How can a small helical protein grip a surface made mostly of loops, where greasy side chains lie among aspartates, amides and exposed backbone? That is the problem posed by this site on a vertebrate dual specificity protein phosphatase. All structures and binding outcomes here come from prediction, and none has been measured.

Target: TSGSQFEISVQALNELLANDNGLYSLPSCNYNEVFHGIYVGNAVIAQDIRKLQSLGITHIINAAEGSSLMHVNTSPDFYNGTGIVYYGIKANDTASFDLSSYFEDSSEFIDKALSQKDGRVFVHCLQGYSRSATLVIAHLMLRHKMDVKSAVCIVRQKREIGPNDGFLKQLCELNEKLALQGVIVTGT

Starting binder, a 68-residue minibinder: MSSNNRKKIAVLAKIIYEVGKELGKTEELYEKLEDYLEELLEADDEDFAELFEEIIEIIEEFIKENLQ

The predicted pose of the binder on its target:
Amino acid sequence: TSGSQFEISVQALNELLANDNGLYSLPSCNYNEVFHGIYVGNAVIAQDIRKLQSLGITHIINAAEGSSLMHVNTSPDFYNGTGIVYYGIKANDTASFDLSSYFEDSSEFIDKALSQKDGRVFVHCLQGYSRSATLVIAHLMLRHKMDVKSAVCIVRQKREIGPNDGFLKQLCELNEKLALQGVIVTGT
Amino acid sequence: MSSNNRKKIAVLAKIIYEVGKELGKTEELYEKLEDYLEELLEADDEDFAELFEEIIEIIEEFIKENLQ
């Protein structure tokens, strides 16, 4: 075949993300709990402090920090007085953006949030579709020893997502790294 | 067209619809973007990225012009 192992793996992940017609659905909800205590959502919920508090959100990751149309212009100051702990990432939703450089730090932030009593983390970008979904998938791989297909399936079962192909490639690279380190267990 | 560009087109279509609806100017916005959108759908990957950014800039300017 003409495909490399990364190219074939990205194609396999896209097949898990596509609906039965081969099309990619946008999320139907502004937010979803995709794993215990981990929420993925869009800018509408990220800027709705009352809703975040009603959901018990204690920590937030803005995976699209910035002022452009494709970003969400929030900051620690936006959440002043709420008790919500903020972590911002100035990520672009492009295949060339190295989101993997944030995988460890974002996963540590999520893990710290969930280690607190009643801690809940909201991970968002503009649409809750690519940047934020990628970070949560990476977290499941790093902390729950899931391979990339399993992590993608778990999140996709709860929310329509579609990380860009560069992000999917970065997740495949993480998968290979974790497999070589013995962190990910091949199925039995 | 690549799966990545298909995903971006879906997001862009939603943005265009929401901006047009919120401003009450859906037809005006589409007419302003029509030629760019036709070019985007035919673009190779490199031209796609440039055209996508151009379209985003046009939408941002359209919003500024219609928020006074």

Each variant is built on the incumbent, the best design so far, and compared with it. Mutations are always in the binder.

## Position 10

Q: What is the predicted binding consequence of A10->L?

A: Improvement, and a large one. In the binder's first helix, A10 touches only target L26, whereas leucine reaches Y24, S25 and L26, probably filling space that alanine leaves empty. Binder R6 gains contact with target Y24, and binder S3 trades a hydrogen bond to target D165 for packing against N14. This variant becomes the incumbent.

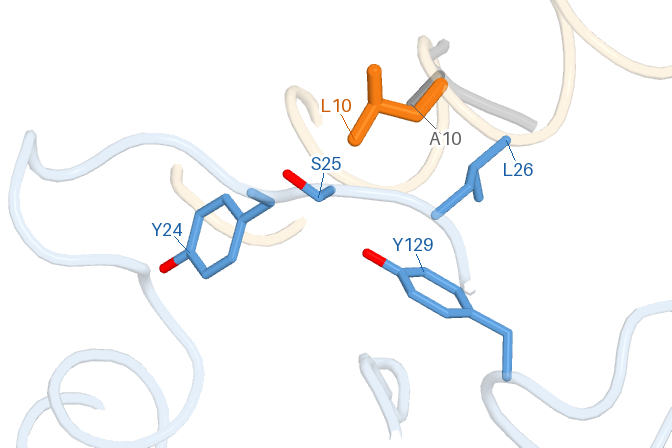
A10->L beside target Y24, S25, L26 and Y129, with the old side chain gray, the new one orange and target residues blue. In every panel, a dashed line is a polar contact in that particular model; some don't hold up in repeat predictions, and the text doesn't count them.

## Position 15

Q: How would I15->A change the interaction with the target?

A: It is predicted to weaken it greatly. I15, in helix 1, rests against target L69, M70 and L126. Alanine only grazes target M70 and Q127, and seems too short to cover this hydrophobic patch.

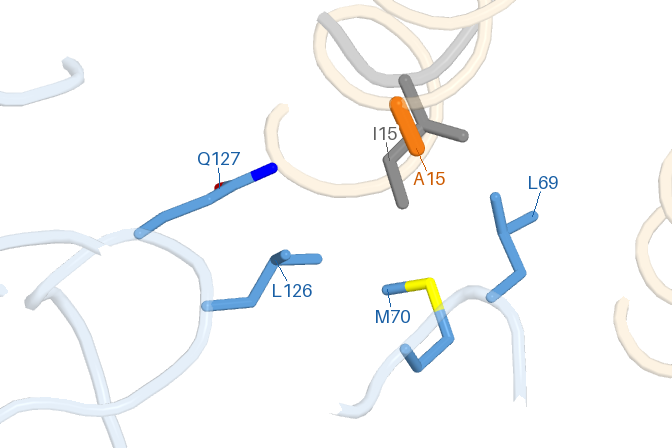
I15->A with target L69, M70, L126 and Q127.

## Position 10, with valine

Q: What's the likely effect of L10->V?

A: A predicted loss in binding. Valine keeps target Y24 and L26 and adds Y129, but gives up S25, while binder I56 slips off target M70. Leucine's longer reach apparently fits better.

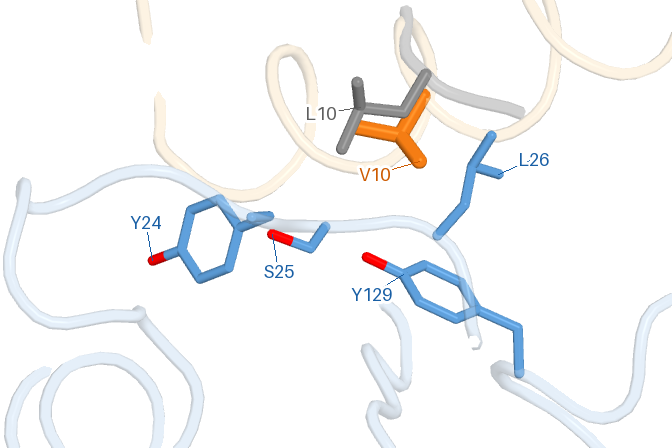
L10->V with target Y24, S25, L26 and Y129.

## Positions 3 and 56

Q: True or false: S3->G with I56->K would outperform the incumbent.

A: False, it is predicted to underperform badly. S3, early in helix 1, lies against target N14 and Y24, and I56, in helix 3, against L69 and M70. The variant has no reliable placement. Removing a side chain or putting charge on a greasy patch could each contribute.

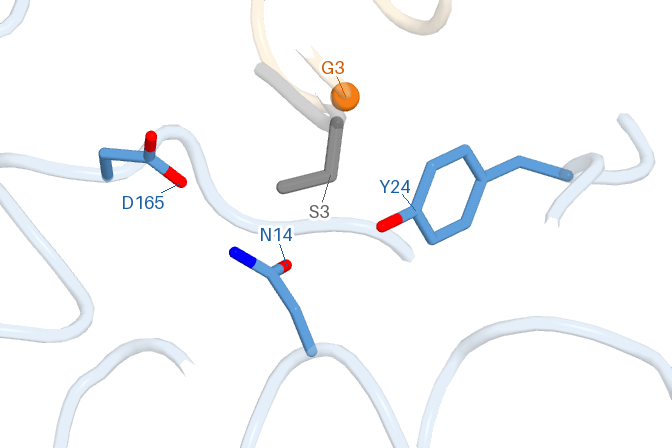
S3->G with target N14, Y24 and D165.

## Positions 14 and 60

Q: Is K14->T with E60->W something I'd regret ordering?

A: Probably; predicted binding gets much worse. K14, in helix 1, leans on target L26. E60, in helix 3, touches target L69 and hydrogen-bonds to its backbone. With a shorter residue at one and a bulky ring at the other, the binding position becomes uncertain, and neither mutation can be singled out.

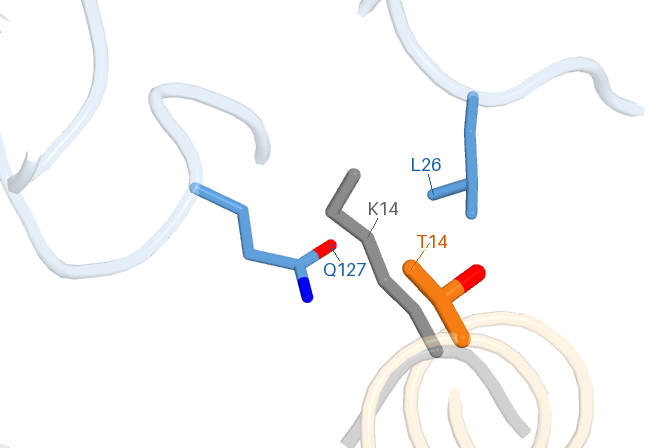
K14->T with target L26 and Q127.

## Positions 10 and 11

Q: What's the binding outcome of L10->M with V11->Y?

A: A large predicted reduction. L10 covers target Y24 to L26, and its neighbor V11 sits against target Q127 and Y129. No convincing complex emerges. Tyrosine may crowd the space valine occupies, but methionine could also be responsible.

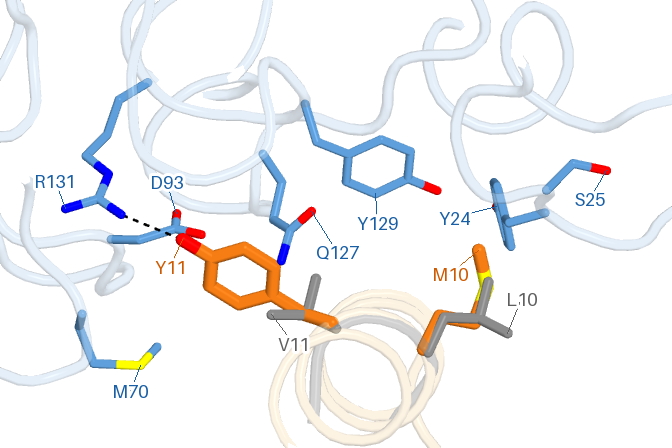
V11->Y and L10->M with target residues including Y24, S25, Q127 and Y129.

## Positions 4 and 6

Q: What is the predicted consequence of N4->R with R6->E?

A: Decline, and a steep one. In helix 1, N4 hydrogen-bonds to the backbone of target D165, and R6 lies against target Y24. The pair replaces a small amide and reverses a charge, leaving no dependable model to separate their effects.

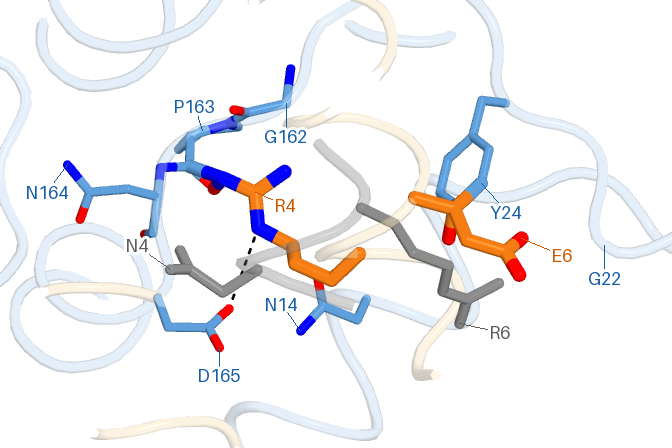
N4->R and R6->E with target residues including Y24, N164 and D165.

## Position 7

Q: How would K7->L change the interaction?

A: It is expected to weaken it sharply. K7, in helix 1, forms a salt bridge with target D165, hydrogen-bonds to N14 and the P163 backbone, and touches Y24 and G162. The leucine variant cannot be placed with confidence, plausibly because hydrocarbon cannot replace those polar bonds.

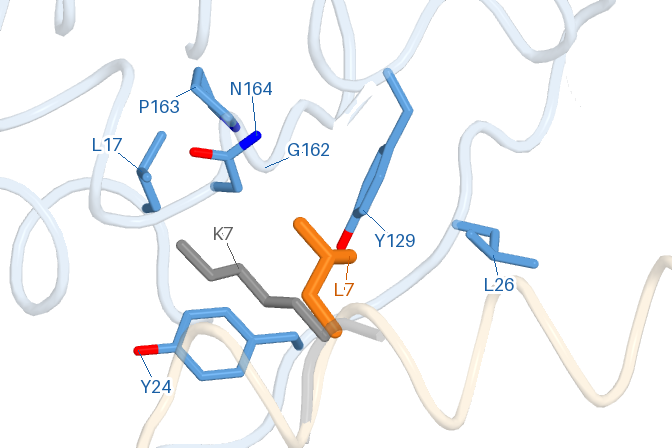
K7->L laid onto the earlier design's pose, with target residues including Y24, G162, P163 and N164.

## Position 4

Q: What's the likely effect of N4->F?

A: A large predicted loss. Phenylalanine touches target N164 and D165 but cannot make asparagine's hydrogen bond to the D165 backbone, which may explain the drop. Binder S3 regains its bond to D165, while binder L10 loses target S25.

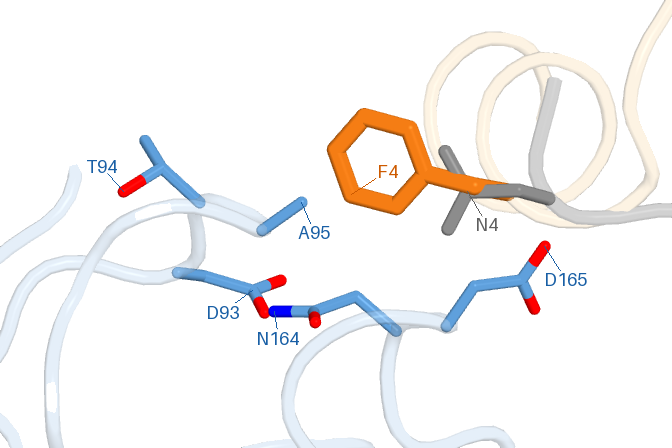
N4->F with target residues including D93, N164 and D165.

## Positions 27 and 59

Q: True or false: E27->K with I59->V would outperform the incumbent.

A: True, it is predicted to outperform it. Position 27, in helix 2, makes no lasting target contact with either residue. Position 59, in helix 3, touches target L69 before and after. The contacts do not explain the gain or assign credit. Both mutations join A10->L in the new incumbent.

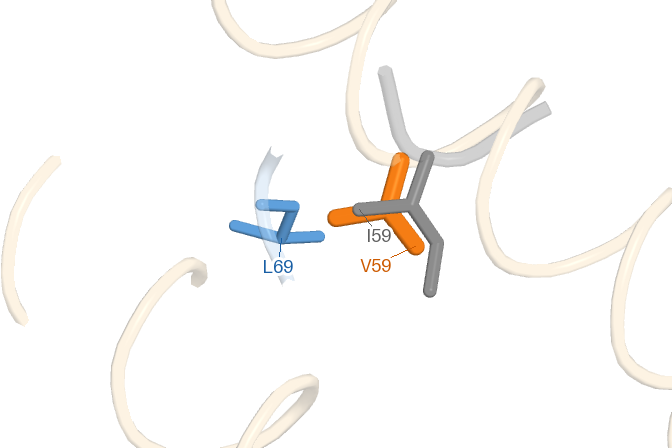
I59->V with target L69.

## Position 10, with lysine

Q: Is L10->K something I'd regret ordering?

A: Probably; predicted binding falls a long way. Leucine's fit against target Y24, S25 and L26 gives way to an uncertain placement. Lysine has the length, but its charge likely suits this largely nonpolar spot poorly.

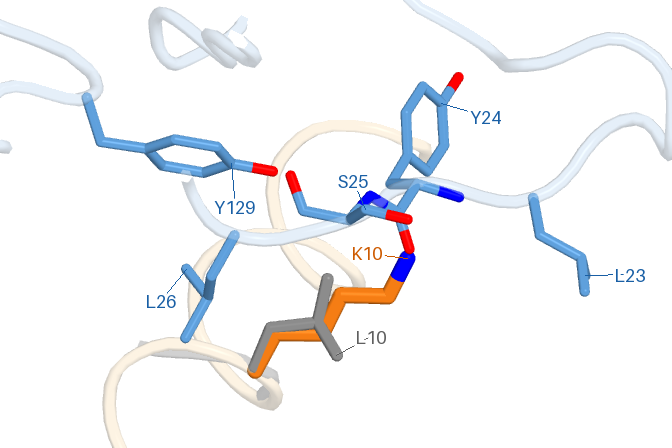
L10->K laid onto the earlier design's pose, with target residues including Y24, S25 and L26.

## Position 56

Q: What's the binding outcome of I56->Y?

A: A predicted reduction. Tyrosine keeps isoleucine's contacts with target L69 and M70 and adds hydrogen bonds to S68 and the L69 backbone, while binder I63 also reaches L69. However, binder K8 and E60 lose their bonds to the backbones of target D93 and L69, respectively. The larger ring may displace more than it adds.

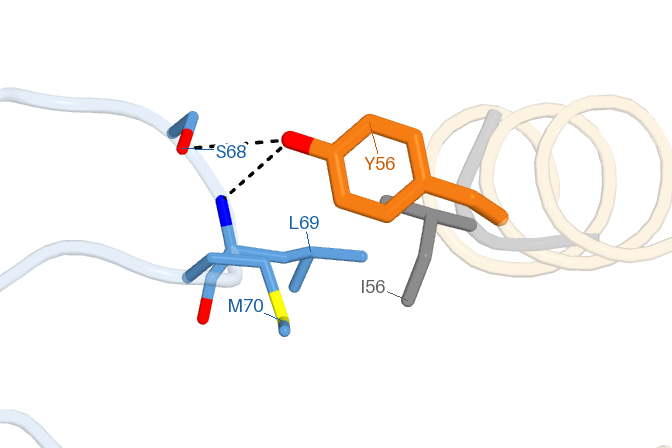
I56->Y with target S68, L69 and M70.

## Position 8

Q: What is the predicted consequence of K8->Q?

A: Improvement. K8, in helix 1, hydrogen-bonds to the backbone of target D93, whereas glutamine bonds to its side chain. The shorter, neutral amide may meet the aspartate with better geometry. The mutation is carried into the new incumbent.

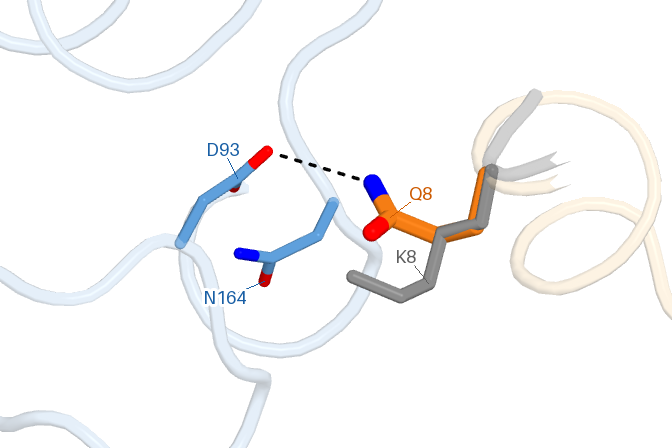
K8->Q with target D93 and N164.

## Position 4, with arginine

Q: How would N4->R alone change the interaction?

A: It is predicted to weaken it. Arginine still touches target D165 but loses the hydrogen bond to its backbone, and binder S3 loses target N14 and Y24. As with phenylalanine, a large residue seems a poor substitute for asparagine, even with a charge opposite to the aspartate's.

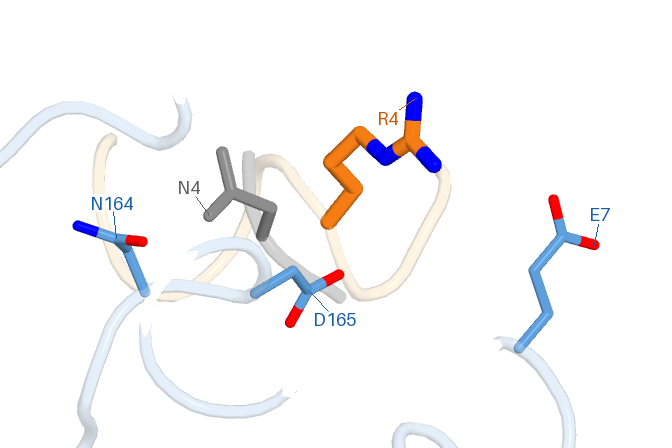
N4->R with target E7, N164 and D165.

## Positions 10 and 56

Q: What's the likely effect of L10->P with I56->K?

A: A heavy predicted loss. Proline retains only target L26, dropping Y24 and S25, and may distort the helix. Lysine keeps target M70 but loses L69. Hydrogen bonds from binder S3 to target Y24 and binder Q8 to target D93 also vanish. Either mutation could contribute.

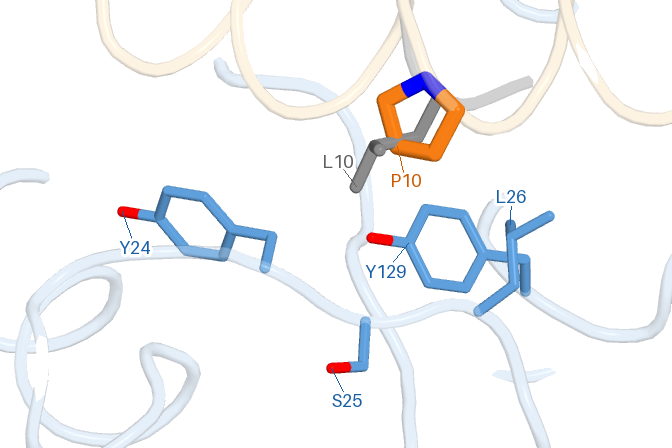
L10->P with target Y24, S25, L26 and Y129.

## Positions 15 and 52

Q: True or false: I15->G with F52->T would outperform the incumbent.

A: False, it is predicted to fall far short. Glycine gives up target L69, M70 and L126, merely brushing Q127. In helix 3, threonine loses phenylalanine's contact with target M70. Binder I56 also leaves target L69, and binder Q8 loses its bond to target D93. The alanine result suggests that shrinking I15 could suffice, though F52's share is unknown.

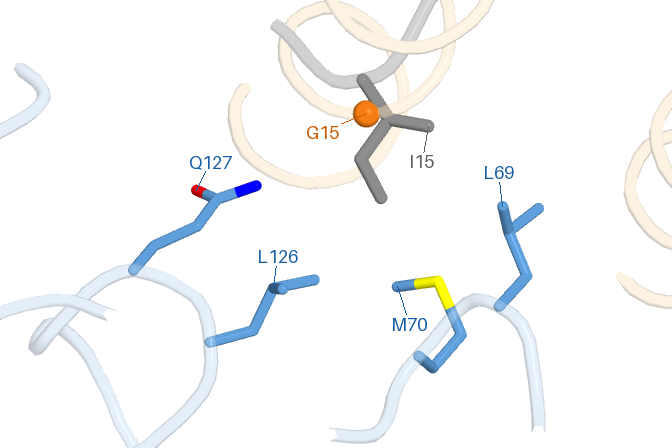
I15->G with target L69, M70, L126 and Q127.

## What the target wants

The best design carries K8->Q, A10->L, E27->K and I59->V, and is predicted to bind far better than the start, with a confidently modelled interface.

Final binder: MSSNNRKQILVLAKIIYEVGKELGKTKELYEKLEDYLEELLEADDEDFAELFEEIIEIVEEFIKENLQ

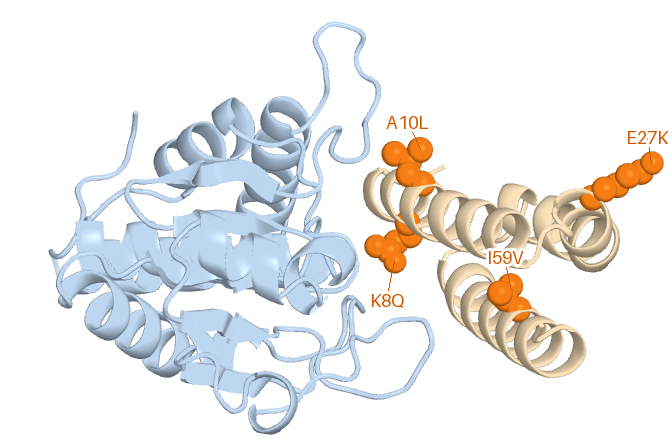
The whole final complex, with the target pale blue, the binder pale orange and side chains that differ from the start as orange spheres.

The predictions favor branched hydrocarbon at two patches: binder L10 against target Y24, S25 and L26, and binder I15 against target L69, M70 and L126. Binder F52, I56 and V59 extend the second patch, with isoleucine preferred to tyrosine at 56.

They also favor well-fitted polar groups: binder K7 among target N14, P163 and D165, binder N4 at the D165 backbone, and binder Q8 at target D93. Binder S3, R6, V11, K14 and E60 make further contacts, but were changed only in pairs, so their individual needs remain open.

The models argue against shrinking 10 or 15, placing charge at 10, swapping K7 for hydrocarbon, or enlarging N4. Added contacts alone do not ensure a predicted gain, especially when existing ones are lost.